The target is a bacterial aspartyl protease.

Target sequence: MGLTHVSVKVGNPANGRQTEEVRCLVDSGAIYSLVPRPVLRRLGIKPHSTREFVLANGDVIRRRLATATFEYSGLRGDSMVIVGEPGDDALLGATTLEGFGLVLDPFRRELRPMQLPLKTLARIKQEIKRSREN

Starting minibinder: MTLEEFKKIAKEKLKDNPELLKEFLEDLEKEDFDYEYEDDDGYGTLYAEDEKNNITLQVDLNEGDVYKFYYFNKKTGELIVKKYKKKQ

The predicted pose of the binder on its target:
């Protein structure tokens, strides 16, 4: 399964008129989305807190957090984001995806709305069928 | 802001590590940067970007007992991150 990028509009919750399109790597394994610092600066978004993260190797890093508005295909809402350091890629993380009810469709390489519970059951049935065919 | 204005801020903010200050000032003279100082409620950042050569210099000022220096070349992907202890 290859890497999936999507373009989203990022905006300042305090100023809904200015947005910037950002090409993000979809990373459902990341808790928070990550927005590059230059994008946040241009949008006037200031960090509001700091959080420690524990990496898989046990190292502890500190990252600043901010709140940004995300817009994709008519869906919109605010999400906490990590303030990117130089060299970081823009990421679209789990809390942003789930906050909008979006899931990654890896075959179409796009974000799609979550389905009703009945549709989720159908996906489980398809996964079971595929498993038996292998 | 101008290089001279930025240097004045850098001298004030980096006084607790003269080695970093010296190296940072030398780096600032090597390229033609756009400068910014961000003082956001204790999250101070010195920022210098040279768009022509795709180079970013950044110093995070409020990382506890260290300054955290970044050099990033966007064109090549080269990234250098160094921590400098505040000497008191």
């Amino acid at each position: 399964m290859g890497l999936t990028h999507v373009s989203v509009k990022v905006g300042n919750p305090a100023n809904g008129r200015q947005t910037e399109e950002v090409r993000c790597l979809v990373d459902s394994g990341a808790i928070y989305s990550l927005v590059p610092r230059p994008v946040l600066r241009r949008l006037g978004i200031k960090p509001h807190s700091t959080r420690e993260f524990v990496l898989a190797n046990g190292d502890v890093i500190r990252r600043r957090l901010a709140t940004a508005t995300f817009e994709y295909s008519g869906l919109r809402g605010d999400s906490m984001v990590i303030v990117g350091e130089p060299g970081d890629d823009a990421l679209l993380g789990a809390t942003t995806l789930e906050g909008f009810g979006l899931v990654l469709d890896p075959f179409r390489r796009e974000l799609r709305p979550m389905q009703l519970p009945l549709k989720t059951l159908a996906r489980i049935k398809q996964e079971i069928k595929r498993s038996r065919e292998n | 802001m101008t290089l001279e204005e930025f240097k004045k801020i850098a001298k004030e903010k980096l006084k607790d590590n003269p080695e970093l200050l010296k190296e940072f000032l030398e780096d600032l003279e090597k390229e033609d940067f756009d400068y910014e100082y961000e003082d956001d409620d204790g999250y101070g950042t010195l920022y210098a970007e040279d768009e022509k050569n795709n180079i970013t210099l950044q110093v995070d000022l409020n990382e506890g007992d260290v300054y955290k220096f970044y050099y990033f070349n966007k064109k090549t992907g080269e990234l250098i991150v160094k921590k400098y202890k505040k000497k008191q």

Every structure and binding outcome here comes from prediction, with nothing measured by experiment.

The first candidate, D40I, is predicted to stabilize the complex relative to the start. On the binder's first strand, Asp40 lies against target Lys46 and Pro47, whereas isoleucine covers Pro47, Ser49 and Thr50. Binder Gln58 also gains a hydrogen bond to target Glu85. A nonpolar side chain probably settles against this stretch more easily than a carboxylate, which is costly to strip of water. D40I enters the running best.

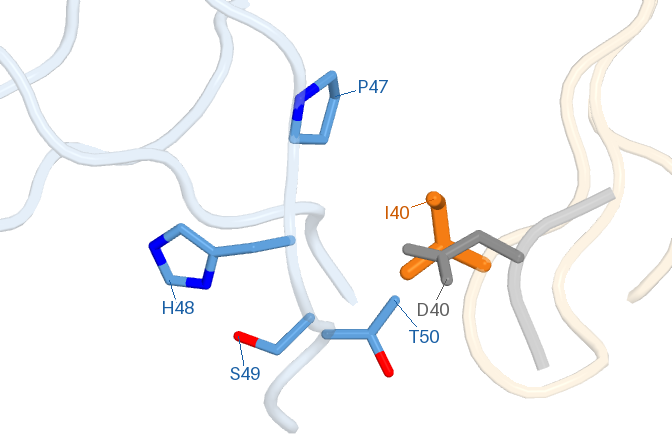
D40I near target Pro47, His48, Ser49 and Thr50, with the old binder laid onto the new pose, the old side chain gray, the new one orange and target residues blue. In every panel, a dashed line is a polar contact in that particular model; the text follows the consensus of the predictions, so the two can differ.

Y70R comes out behind in the prediction. Like the tyrosine it replaces on the fourth strand, arginine rests on target Glu85 and Pro86, and it adds a salt bridge to the former and a hydrogen bond to the backbone of the latter. However, binder Gln58 loses its bond to Glu85, which may outweigh those gains. Tyr70 stays.

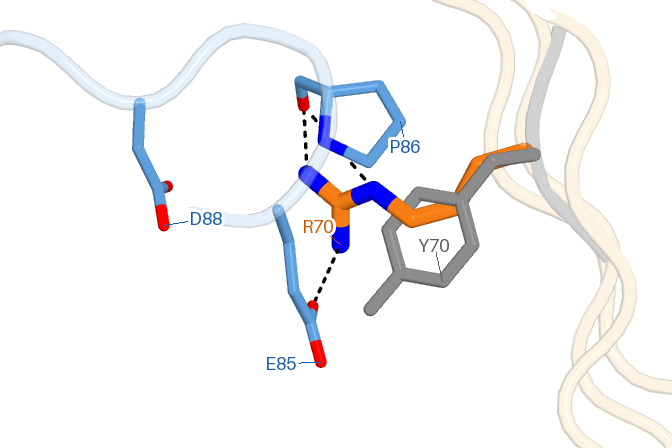
Y70R with target Glu85, Pro86 and Asp88.

With E36W, predicted affinity is lower. Glu36, on the binder's first strand, forms salt bridges with target Arg37 and Arg41, while tryptophan only leans on Arg41. The bridge from binder Asp60 to target Arg64 also disappears. Aromatic bulk seems a poor substitute for negative charge here, and the mutation is dropped.

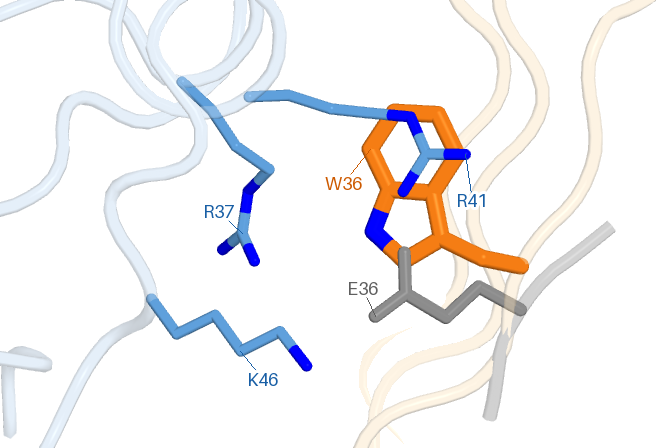
E36W beside target Arg37, Arg41 and Lys46.

Y35P is predicted to boost binding. Binder Tyr35, also on the first strand, has no steady contact with the target, and proline only grazes target Arg41. Next door, however, binder Asp34 gains a salt bridge to that arginine. Proline restricts the backbone, so the benefit may come indirectly from how it positions its neighbour. The running best now carries Y35P/D40I.

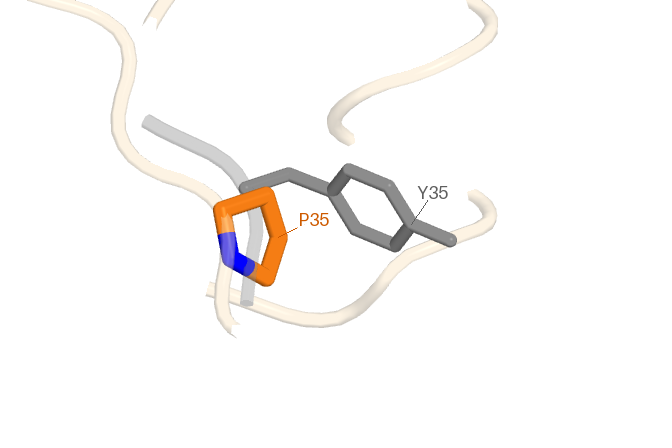
Y35P, with no target residue close enough to be drawn.

The next candidate, T45I, comes out ahead in the prediction. On the binder's second strand, a hydrogen bond from Thr45 to target Arg64 gives way to packing against the same residue, and binder Glu38 and Ile40 now close in on it too. Arginine has a hydrocarbon stem below its charged tip, which plausibly suits a nonpolar partner. T45I is carried forward.

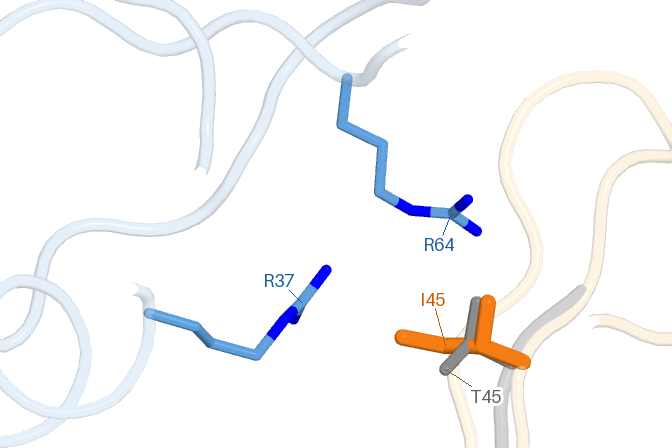
T45I with target Arg37 and Arg64.

Q58Y is predicted to destabilize the complex severely. From the third strand, binder Gln58 hydrogen-bonds to target Glu85 and sits against Pro86; tyrosine keeps only the proline contact. Binder Glu38 and Ile40 also lose their packing against target Arg64, suggesting that the large ring disturbs the fit beyond its own site. The running best keeps glutamine.

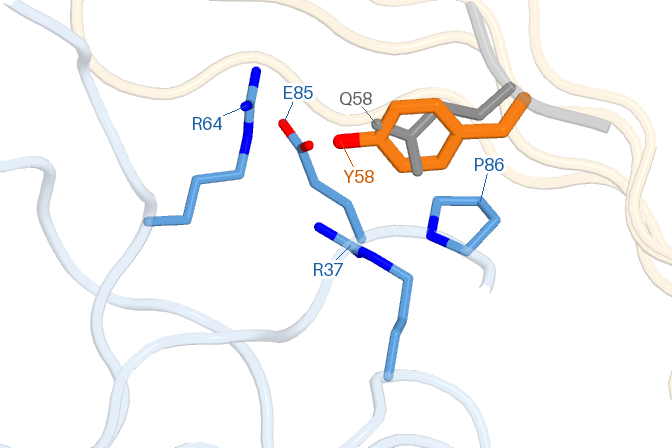
Q58Y among target Arg37, Arg64, Glu85 and Pro86.

Predicted affinity is far lower with Y47T. Tyr47, on the binder's second strand, spans target Arg37 and Arg41, but threonine reaches only Arg37. Binder Glu36 and Glu49 gain salt bridges to Arg37, while binder Glu38 and Ile40 lose some of their packing. The added charge pairs apparently cannot replace a broad ring lying against the arginines, and Tyr47 is retained.

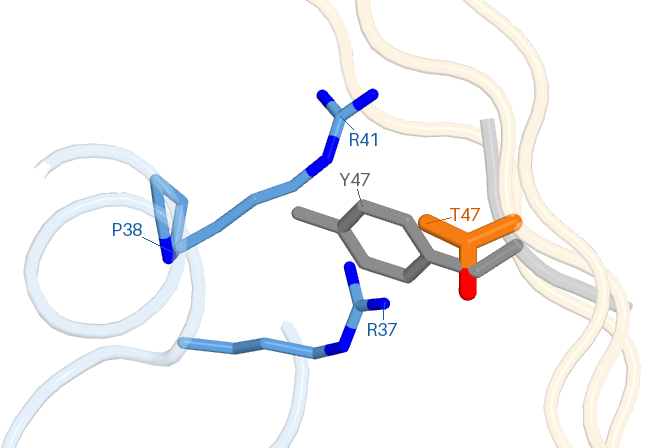
Y47T next to target Arg37, Pro38 and Arg41.

D60Y is predicted to diminish binding. Asp60, on the binder's third strand, sits near the like charge of target Glu85, and tyrosine replaces that apparent repulsion with packing. Elsewhere, binder Tyr43 rearranges its contacts, and binder Glu38 and Ile40 no longer press against target Arg64. Those shifts may cost more than the local change gains, so aspartate remains.

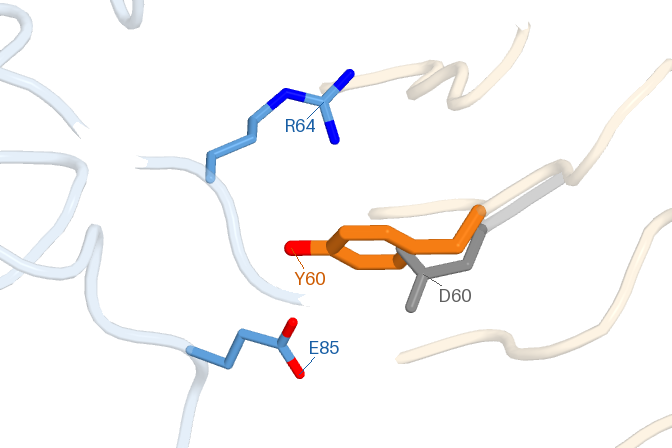
D60Y with target Arg64 and Glu85.

Y43G falls behind the running best in the prediction. On the second strand, binder Tyr43 lies along target Arg62 and hydrogen-bonds to it, with a backbone hydrogen bond to target Arg64 as well. Glycine merely brushes Arg64. The lost contacts, perhaps together with a more flexible strand, likely explain the result, and the candidate is set aside.

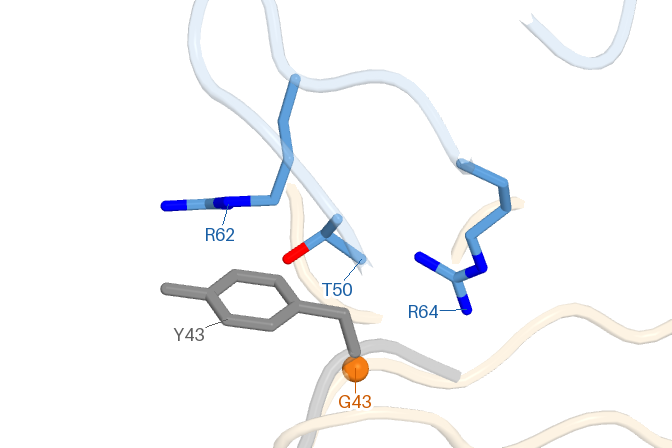
Y43G near target Thr50, Arg62 and Arg64.

For E38F, the prediction is sharply diminished binding. Glu38, on the binder's first strand, makes salt bridges with target Arg37 and Arg64 and fits against Pro47 and Arg64. The variant cannot be placed on the target with confidence, so its contacts are unknown. Removing an acid from between the arginines is a plausible cause, and Glu38 stays.

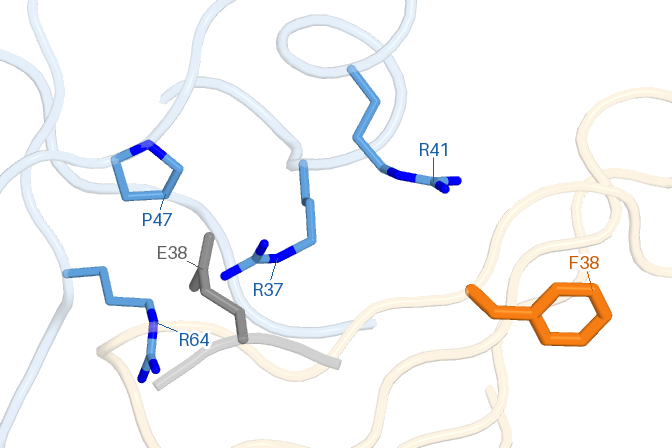
E38F laid onto the earlier design's pose, with target Arg37, Arg41, Pro47 and Arg64.

I40L leaves predicted affinity essentially unchanged. Leucine touches the same target residues as isoleucine now does: Pro47, His48, Ser49, Thr50 and Arg64. The patch appears to accept either branching pattern in an aliphatic side chain of this size. The running best keeps Ile40.

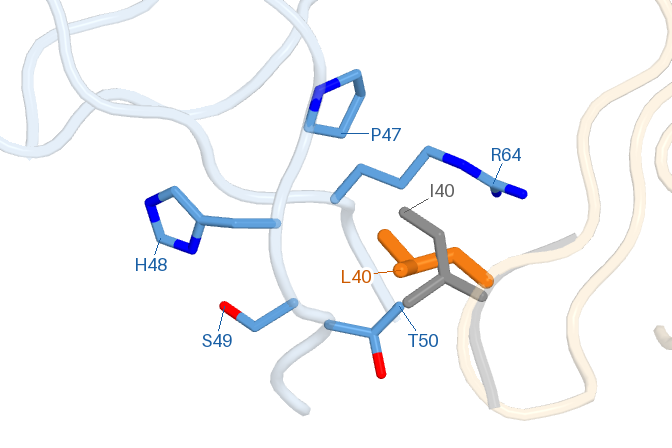
I40L against target Pro47, His48, Ser49, Thr50 and Arg64.

N53V comes out far behind in the prediction. Asn53 lies in a binder loop with no lasting target contact, and the variant has no reliable bound arrangement, so contacts do not explain the result. Asparagine can adopt turn conformations that valine disfavors, which might matter for this loop. The mutation is not kept.

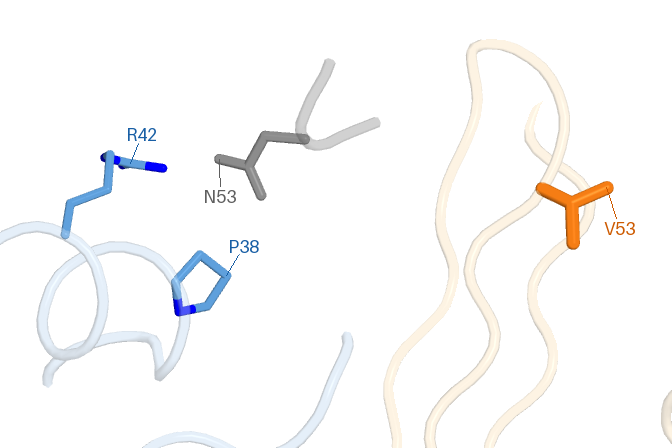
N53V laid onto the earlier design's pose, with target Pro38 and Arg42.

F72I lowers predicted affinity. From the fourth strand, binder Phe72 covers target Pro86 and Gly87, while isoleucine meets only Pro86. Binder Thr56 also slips off Pro86, and binder Ile40 off target His48. A flat ring probably covers this proline and glycine surface better than a shorter, branched side chain, and phenylalanine is retained.

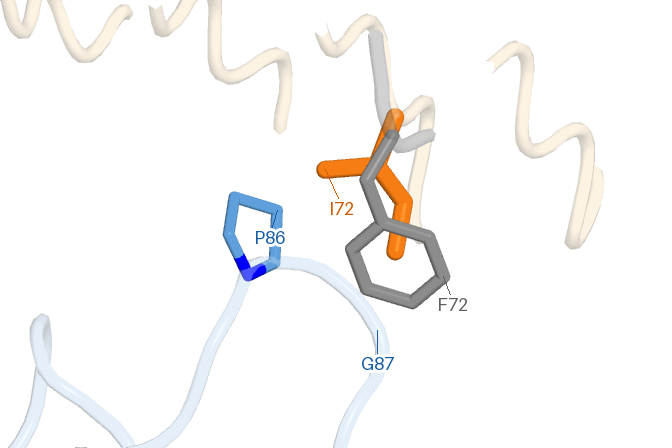
F72I beside target Pro86 and Gly87.

Y70R, now made on the Y35P/D40I/T45I background, comes out about level in the prediction. Arginine keeps tyrosine's packing against target Glu85 and Pro86, forms salt bridges with Glu85 and Asp88, and hydrogen-bonds to the Pro86 backbone. Both it and binder Lys68 lie near the positive charge of target Arg63, which may offset the gains. Binder Gln58 keeps its hydrogen bond this time, possibly explaining the milder outcome. The running best is unchanged.

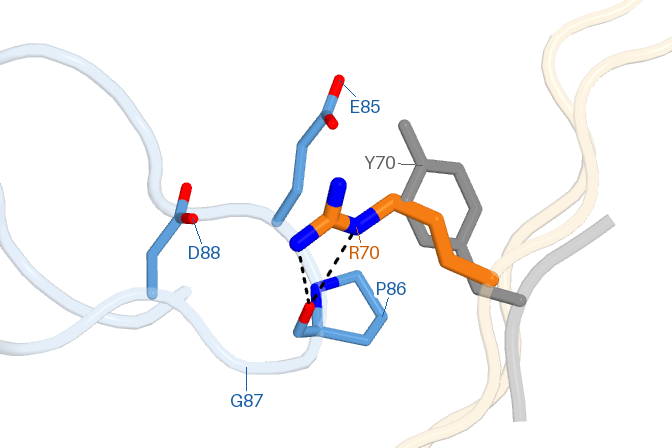
Y70R with target Glu85, Pro86, Gly87 and Asp88.

Y47D is predicted to destabilize the complex greatly. The binder loses the ring that lies against target Arg37 and Arg41, and no dependable pose emerges. Together with Y47T, this suggests that the position needs size and packing surface, which even a complementary charge cannot supply. Tyrosine stays.

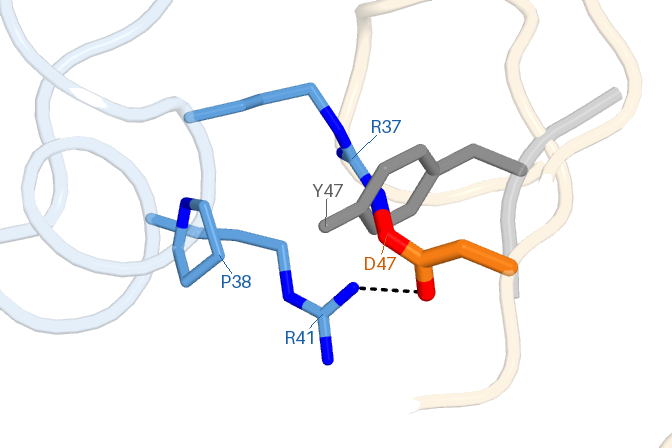
Y47D near target Arg37, Pro38 and Arg41.

With Q58T, binding is predicted to diminish. The shorter threonine loses the hydrogen bond to target Glu85 and scarcely reaches Pro86, from which binder Thr56 also separates. Both replacements of binder Gln58 give up the Glu85 bond, so glutamine's reach and polar tip seem to matter. The candidate is dropped.

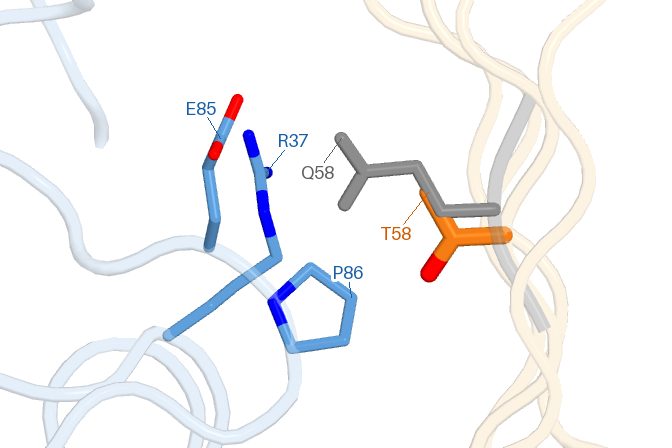
Q58T with target Arg37, Glu85 and Pro86.

Y70N makes little difference to predicted affinity. Asparagine stays against target Pro86 but gives up tyrosine's hydrogen bond and packing with target Glu85. Those Glu85 contacts therefore look dispensable on this background. With no clear gain, the running best keeps Tyr70.

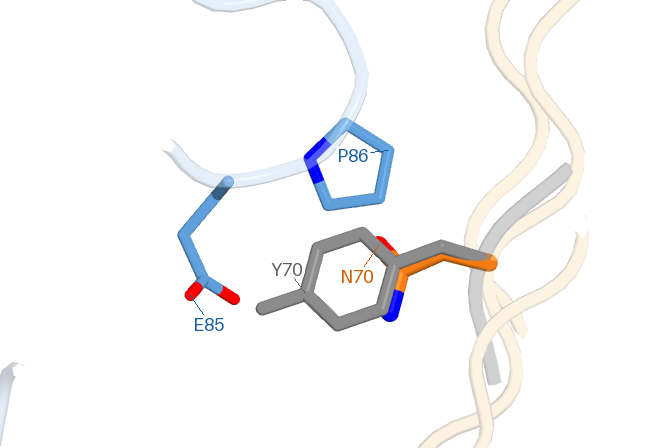
Y70N beside target Glu85 and Pro86.

The prediction puts I40Q behind. Glutamine still contacts target His48, Ser49, Thr50 and Arg64 and adds a hydrogen bond to the His48 backbone, but it loses Pro47. Alongside the aspartate and leucine results, this points to a preference for nonpolar packing at binder position 40. Isoleucine remains.

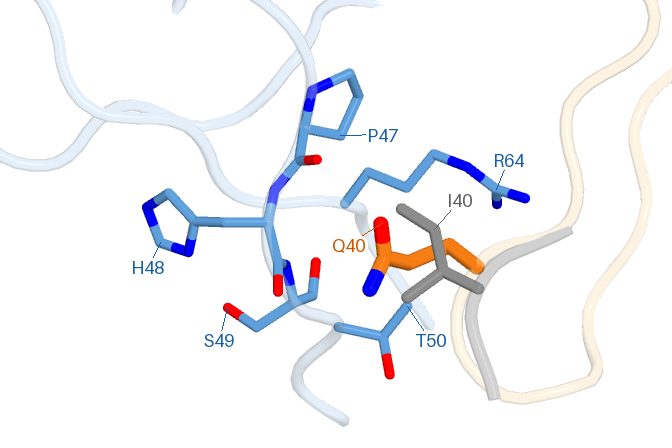
I40Q against target Pro47, His48, Ser49, Thr50 and Arg64.

E36Y is predicted to destabilize the complex. The salt bridge from binder Glu36 to target Arg41 is replaced by glancing contacts with Arg37 and Arg41, and binder Ile40 loses touch with target His48. As with tryptophan, a ring does not seem to compensate for the missing charge, and glutamate is kept.

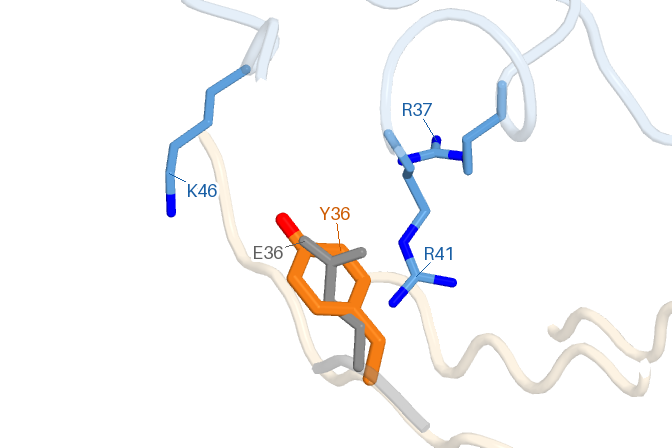
E36Y with target Arg37, Arg41 and Lys46.

The best design overall carries Y35P/D40I/T45I. It comes out far ahead of the start in the prediction, and its interface is modelled with confidence.

Final sequence: MTLEEFKKIAKEKLKDNPELLKEFLEDLEKEDFDPEYEDIDGYGILYAEDEKNNITLQVDLNEGDVYKFYYFNKKTGELIVKKYKKKQ

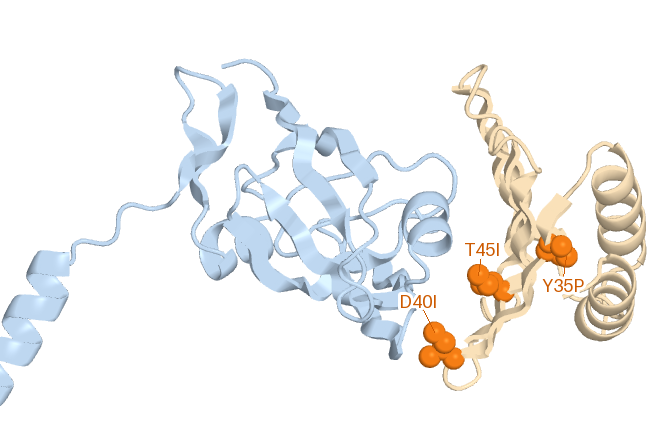
The whole final complex, with the target pale blue, the binder pale orange and the side chains that differ from the start as orange spheres.

Against this target, the predictions favor a binder sheet that meets the arginines with both charge and packing. Acidic side chains suit binder positions 36 and 38, the first pairing with target Arg41 and the second with Arg37 and Arg64, while binder Asp34 and Glu49 also bridge to Arg41. Tyrosine is favored at position 47, across target Arg37 and Arg41, and at 43, along target Arg62. Aliphatic side chains fare best at 40, where isoleucine or leucine covers target Pro47 through Thr50, and at 45, where isoleucine meets target Arg64.

At the target's loop from Glu85 to Gly87, the predictions prefer glutamine at binder position 58 and phenylalanine at 72, while position 70 tolerates arginine or asparagine in the final background. Binder Pro35 and Asn53 are favored despite little or no target contact, perhaps for the backbone shapes they support.

The predictions argue against replacing the binder's acids at 36, 38 or 60 with aromatics, shrinking its rings at 43, 47 or 72, placing a polar side chain at 40, or giving up the hydrogen bond from position 58 to target Glu85. An added salt bridge or hydrogen bond does not by itself raise predicted affinity, particularly when existing contacts are lost along the way.